Nanobody variants against a Nocardia RelE/ParE family toxin

A loop tyrosine sits among hydrophobic side chains and several arginines on our target, a Nocardia RelE/ParE family toxin from a type II toxin-antitoxin system. What should a nanobody offer such a surface?

Target sequence: MKYAFEFRPAARRSLRAMPQADAIGLLNALTTLGDDPYAVNPAVKPLTGYAGLYRIRYGNYRAVYRVDDGRLVILVVHAGHRREIYRSL

Starting nanobody: DVQLVESGGGLVQPGGSLRLSCAASGRTSDIYVMGWFRQAPGKEREFIGAINWLSGYTYYAVSEKGRFTISRDNSKNTLYLQMNSLRPEDTAVYYCAASSDIKISPGPADYDYWGQGTLVTVSS

Predicted complex (target, then binder):
Amino acid sequence: MKYAFEFRPAARRSLRAMPQADAIGLLNALTTLGDDPYAVNPAVKPLTGYAGLYRIRYGNYRAVYRVDDGRLVILVVHAGHRREIYRSL
Amino acid sequence: DVQLVESGGGLVQPGGSLRLSCAASGRTSDIYVMGWFRQAPGKEREFIGAINWLSGYTYYAVSEKGRFTISRDNSKNTLYLQMNSLRPEDTAVYYCAASSDIKISPGPADYDYWGQGTLVTVSS
């Protein structure tokens, strides 16, 4: 993959708290970004109100990430259930 | 990198008020949460509250009972803590903190940047 993945502590905690099958599915969805995070992907949308942040979905779960092109890193900032991840934003 | 500088600490009598400021500079475009912690002598660092920088959503520790108000001025990249009805037990070093996470957390491990702190002493 062209890009490496990094996970913020909150994202790691959320992935550990998910049902294992959902966490694996979300991680697999994230890996599809690894060669070109800007390629058209129907699971991806910009995060409204947060310039430079994107979310990718898998089932009822979402991961929020930033692309750091200088370091070739996809930084996963947060993850969680769709009902919870946007709450208090 | 991000630098945080607190100001406004000092000596105040019980019942008094004080407003702390935290000026943020440097690479601030990736900062989504800013908040306040304090540490009294011999105690652990205590979360006071935080604000989502873009939305203005605020969250306060249950223990604050409405005496403290967090606000921001986006045009100055400055976070504020208004403290009213101050008591001797509010004596502490007050720290500003910032996070690149999008959700407010009460845990200090989730904050990437810290100021050096400003001392508030509440005494007659």
């Amino acid at each position: 993959m062209k890009y490496a993945f990094e996970f913020r502590p909150a994202a790691r905690r959320s992935l550990r708290a998910m049902p294992q099958a959902d966490a694996i599915g979300l991680l697999n969805a994230l890996t599809t970004l690894g060669d070109d995070p800007y390629a058209v992907n129907p699971a991806v949308k910009p995060l409204t109100g947060y310039a430079g942040l994107y979310r990718i979905r898998y089932g009822n779960y979402r991961a929020v990430y930033r692309v750091d092109d200088g370091r070739l890193v996809i930084l996963v900032v947060h993850a969680g259930h769709r009902r919870e991840i946007y709450r208090s934003l | 990198d991000v630098q945080l500088v607190e100001s406004g600490g000092g000596l105040v009598q019980p019942g008094g008020s004080l407003r702390l400021s935290c000026a943020a500079s440097g690479r601030t475009s990736d900062i989504y949460v800013m908040g306040w912690f304090r540490q009294a002598p011999g105690k652990e660092r205590e979360f006071i509250g935080a604000i989502n920088w873009l939305s203005g959503y605020t969250y306060y520790a249950v223990s604050e009972k409405g005496r403290f108000t967090i606000s921001r001025d986006n045009s100055k990249n400055t976070l504020y803590l208004q403290m009213n009805s101050l008591r001797p037990e509010d004596t502490a070093v007050y720290y500003c903190a910032a996070s690149s996470d999008i959700k407010i957390s009460p845990g200090p491990a989730d904050y990437d940047y810290w100021g050096q702190g400003t001392l508030v002493t509440v005494s007659s």

Every structure and binding effect here is computed by a predictive model, not measured. Numbering runs sequentially along each chain, without an antibody scheme.

That tyrosine is target Y50, initially met by all three binding loops, CDR1 to CDR3. Each mutant is made from the running best, at first the starting nanobody, and compared with it.

Binder D30, in CDR1, lies against target R66 and forms a salt bridge with it. What happens when D30N removes the charge?

Result: The modelled interaction gets stronger, and D30N is carried forward. N30 still touches R66 and hydrogen-bonds to it, so a neutral polar group appears sufficient.

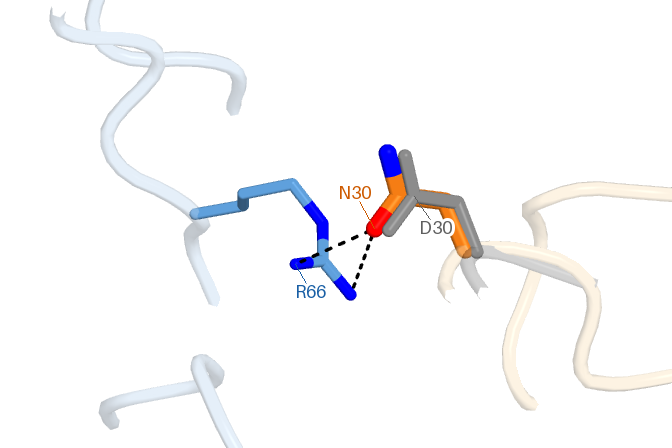
D30N beside target R66, with the old side chain gray, the new one orange and target residues blue. Throughout, dashed lines are the polar contacts of just the one model drawn; the text follows the consensus of the predictions, so the two can differ.

Nearby, binder Y32 rests on target Y50 and L53 and hydrogen-bonds to R66. How does Y32Q, trading the ring for an amide, fare?

Result: It scores far below the running best. No reliable pose emerges, perhaps because glutamine cannot reproduce the ring's packing.

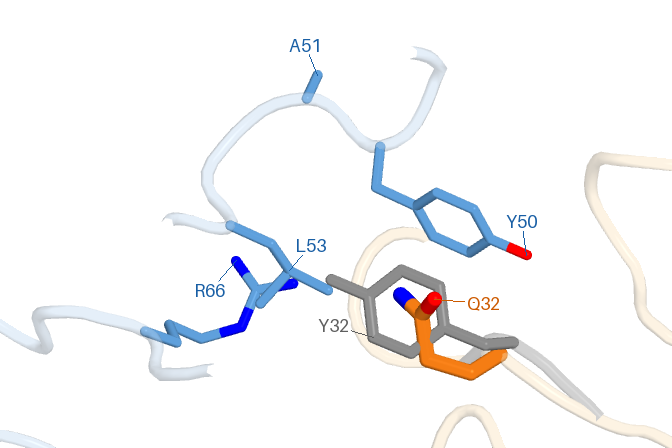
Y32Q laid onto the earlier pose, with target Y50, A51, L53 and R66.

Binder G107, in CDR3, has no consistent target contact. What does G107R do?

Result: This replacement is predicted to stabilize the complex and is kept. R107 lies against target R13 despite their like charges. Arginines can stack, and that packing may outweigh the repulsion.

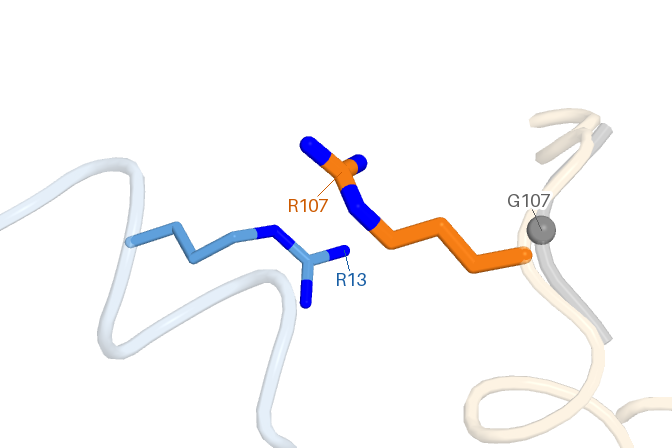
G107R beside target R13.

In CDR3, D101 forms a salt bridge with target R8, while D110 pairs with target R13 and has a backbone hydrogen bond to R8. What if both become aromatic, in D101W/D110Y?

Result: The pair is expected to hurt greatly, and the binder cannot be placed with confidence. Lost charge pairing or added bulk could be responsible, at either position.

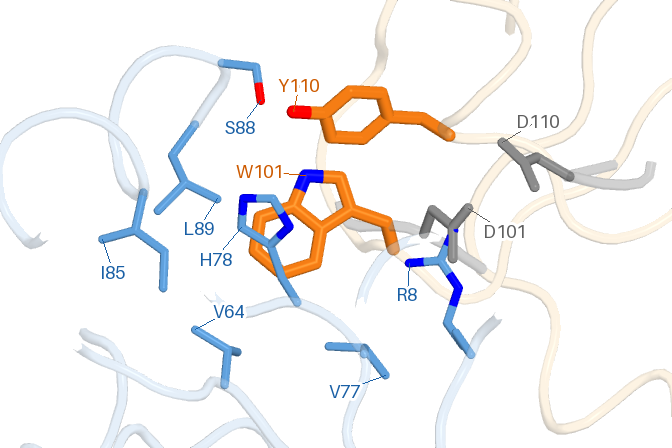
D101W/D110Y with target R8, V64, V77, H78 and nearby residues.

Binder N52, in CDR2, hydrogen-bonds to target Y50. Binder K103, in CDR3, lies along target H78 and L89 and hydrogen-bonds to the backbone of E84, I85 and R87. Where does N52Y/K103Q rank?

Result: It scores below the running best. The binder docks differently, with Y52 on target T31, and Q103 touching target E6 and hydrogen-bonding to R12 and the F7 backbone. Either lost side chain may have helped set the earlier pose.

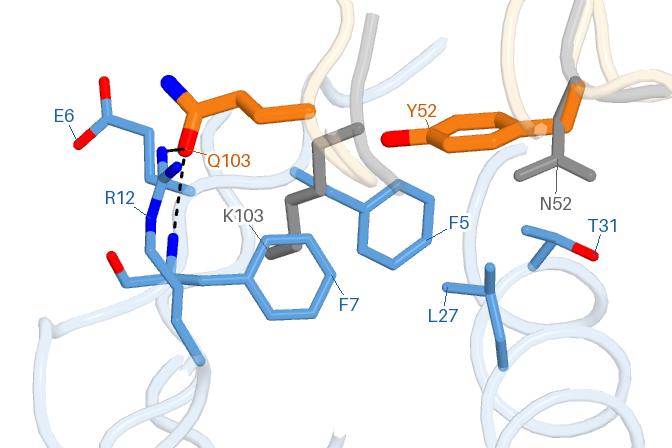
N52Y/K103Q with the old binder laid onto the new pose, near target E6, F7, R12 and T31.

Suppose binder N52, the partner of target Y50, changes alone. What comes of N52D, similar in shape but charged?

Result: The modelled interaction gets much weaker, with no dependable pose. Aspartate lacks the amide's hydrogen-bond donor, which this position may need.

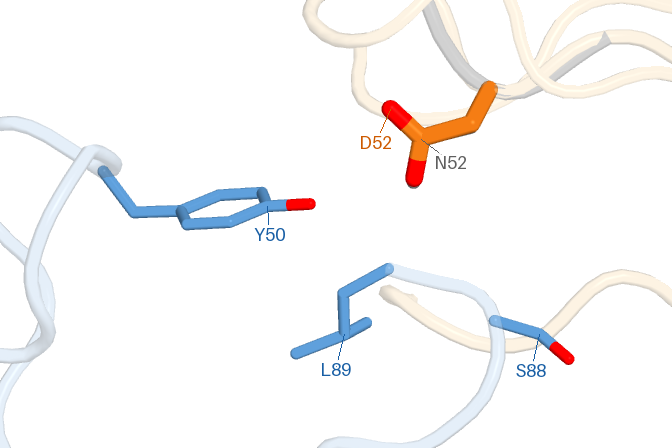
N52D laid onto the earlier pose, with target Y50, S88 and L89.

Binder I102, in CDR3, nestles among target Y50, V64, H78 and L89. How does this patch respond to another hydrophobic residue, in I102M?

Result: Methionine is predicted to destabilize the complex severely, and the pose is uncertain. The patch probably prefers isoleucine's compact, branched shape to a longer, flexible chain.

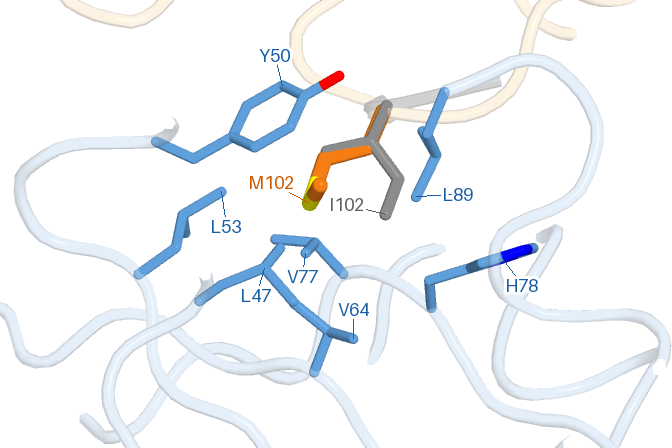
I102M among target residues including Y50, V64, H78 and L89.

Binder L54, in CDR2, leans on target Y50, whereas P108, in CDR3, has no lasting target contact. What follows from L54I/P108R?

Result: The mutant scores above the running best and takes its place. I54 still meets Y50, R108 finds no steady partner, and binder S55 loses a hydrogen bond to the target L89 backbone. These contacts do not explain the gain, and neither replacement can be credited alone.

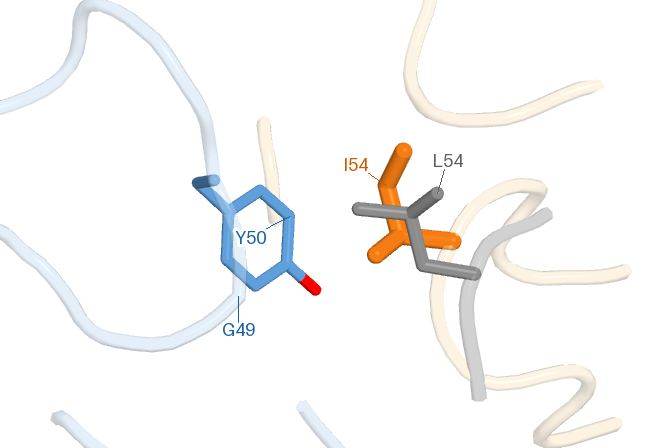
L54I beside target G49 and Y50.

Binder N52 and I54 both touch target Y50, by hydrogen bonding and packing respectively. What about N52V/I54F?

Result: A much weaker modelled interaction follows, in a different pose. V52 has no regular contact, and F54 lies on target L15 and R16. Losing the amide or enlarging its neighbour may spoil the fit around Y50.

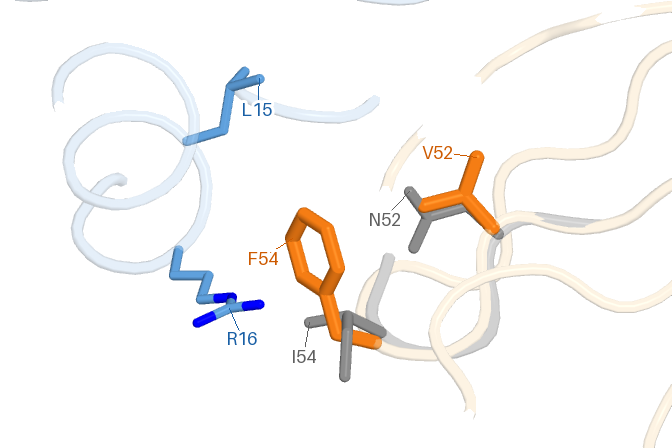
N52V/I54F with the old binder laid onto the new pose, near target L15 and R16.

Consider the salt bridge from binder D101 to target R8. What does D101F do on its own?

Result: It is expected to hurt badly and yields no trustworthy pose. A phenyl ring cannot replace the charge pairing, a likely cause.

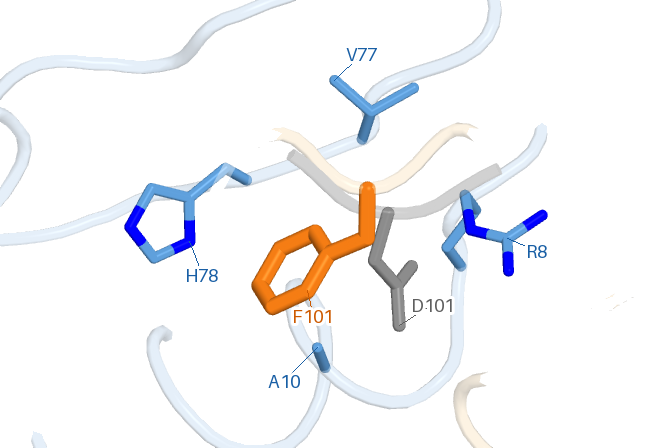
D101F with target R8, A10, V77 and H78.

Binder Y57, in CDR2, sits against target S88. Does the smaller side chain of Y57N help or hurt?

Result: The modelled interaction gets weaker. Binder N57 and S55 both gain hydrogen bonds to the target L89 backbone, but these apparently do not make up for the ring's packing.

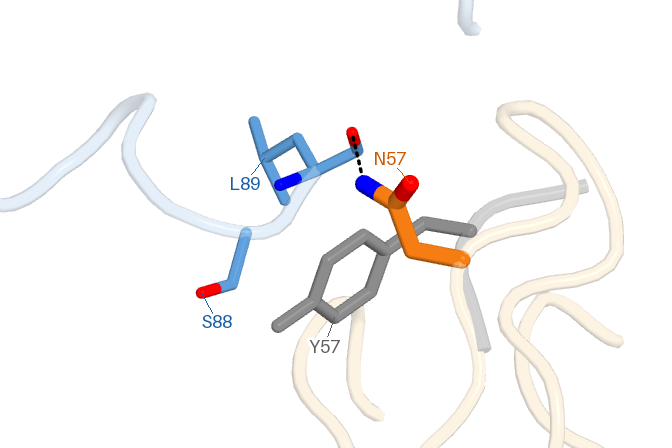
Y57N beside target S88 and L89.

Binder Y32 still rests on target Y50 and L53. How does a larger ring, in Y32W, compare?

Result: Tryptophan scores far below tyrosine and leaves the pose unresolved. Being aromatic seems insufficient, and size or shape probably matters too.

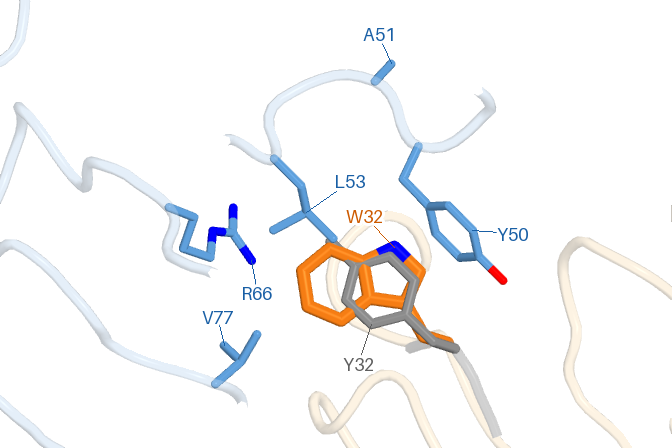
Y32W with target Y50, A51, L53, R66 and V77.

What if D101G simply removes the binder side chain that pairs with target R8?

Result: The prediction is a strongly destabilized complex. G101 only grazes R8, although binder S55 regains its bond to the target L89 backbone. With no bulk added, the missing salt bridge is a plausible cause.

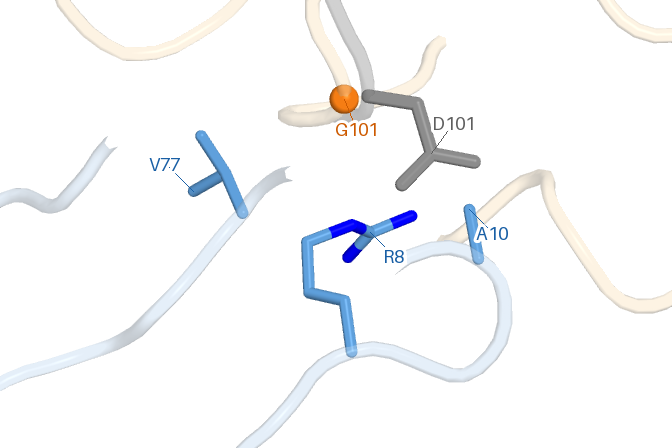
D101G with target R8, A10 and V77.

Binder D112, in CDR3, also forms a salt bridge with target R8. What is the effect of lengthening it with D112E?

Result: The mutant scores about level with the running best, and D112 stays. E112 keeps the bridge and lies against R8, suggesting that either length serves.

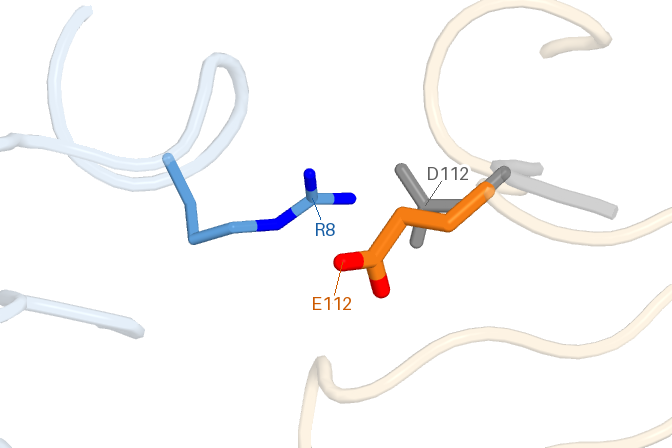
D112E beside target R8.

Y32M exchanges the binder's ring on target Y50 and L53 for a flexible hydrophobic chain. Which way does that go?

Result: The modelled interaction weakens sharply. M32 touches Y50 but not L53, and binder I102 loses its own contact with Y50. The binder's tyrosine may therefore help organize neighbouring packing.

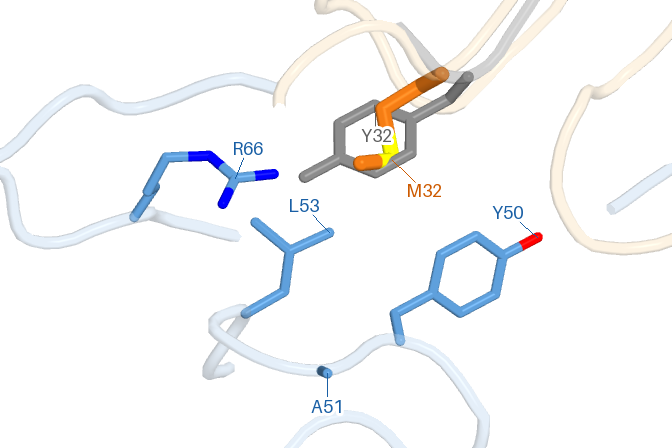
Y32M with target Y50, A51, L53 and R66.

Binder Y57 touches target S88, while binder K103 reaches along target H78 and L89 to the backbone of E84 and R87. What happens when Y57S/K103T shortens both?

Result: Together they score far below the running best. S57 merely brushes L89, whose backbone binder S55 bonds again. T103 touches H78 and S88 but makes none of lysine's backbone bonds. Lost reach probably matters, though the two effects cannot be separated.

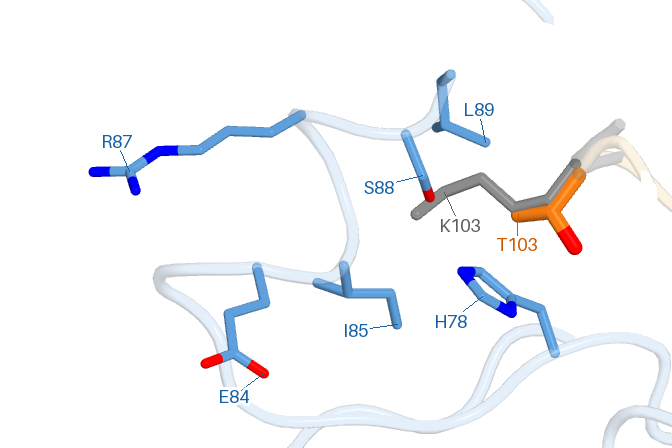
K103T with target H78, E84, I85, R87, S88 and L89.

How does a neutral but polar replacement, D101Q, fare at the binder's salt bridge with target R8?

Result: It is expected to hurt a great deal. Q101 touches R8 and hydrogen-bonds to the target A10 backbone, but the bridge is gone. Phenylalanine, glycine and glutamine all lack the negative charge, the likeliest common cause.

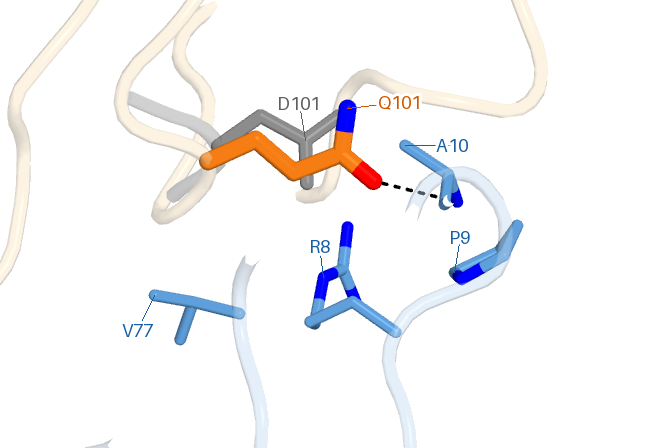
D101Q with target R8, P9, A10 and V77.

The overall best is D30N/L54I/G107R/P108R, which scores far above the start and has a confidently predicted interface.

Its sequence: DVQLVESGGGLVQPGGSLRLSCAASGRTSNIYVMGWFRQAPGKEREFIGAINWISGYTYYAVSEKGRFTISRDNSKNTLYLQMNSLRPEDTAVYYCAASSDIKISPRRADYDYWGQGTLVTVSS

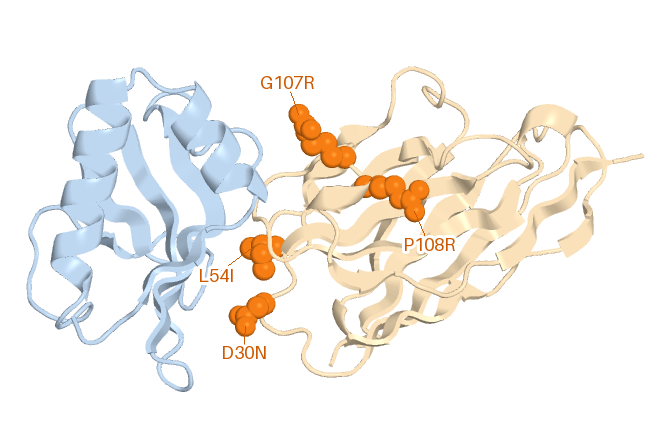
The final complex, with the target pale blue, the binder pale orange and side chains that differ from the start as orange spheres.

What, then, does this target want? The predictions favor a close fit around target Y50, supplied by the binder's tyrosine at 32, asparagine at 52 and isoleucine at 102. They favor aspartate at binder 101 facing target R8, and accept either acid at 112. Tyrosine at binder 57 is preferred against target S88. Binder K103, reaching the target backbone, and binder D110, paired with target R13, also look worth keeping, though each changes only alongside another replacement.

Elsewhere on the binder, the predictions favor neutral asparagine at 30, arginine at 107, and I54 together with R108, so a target arginine does not always call for an acid. They argue against removing the charge at 101, swapping the ring at 32, or assuming that a similar side chain will do at 52 or 102.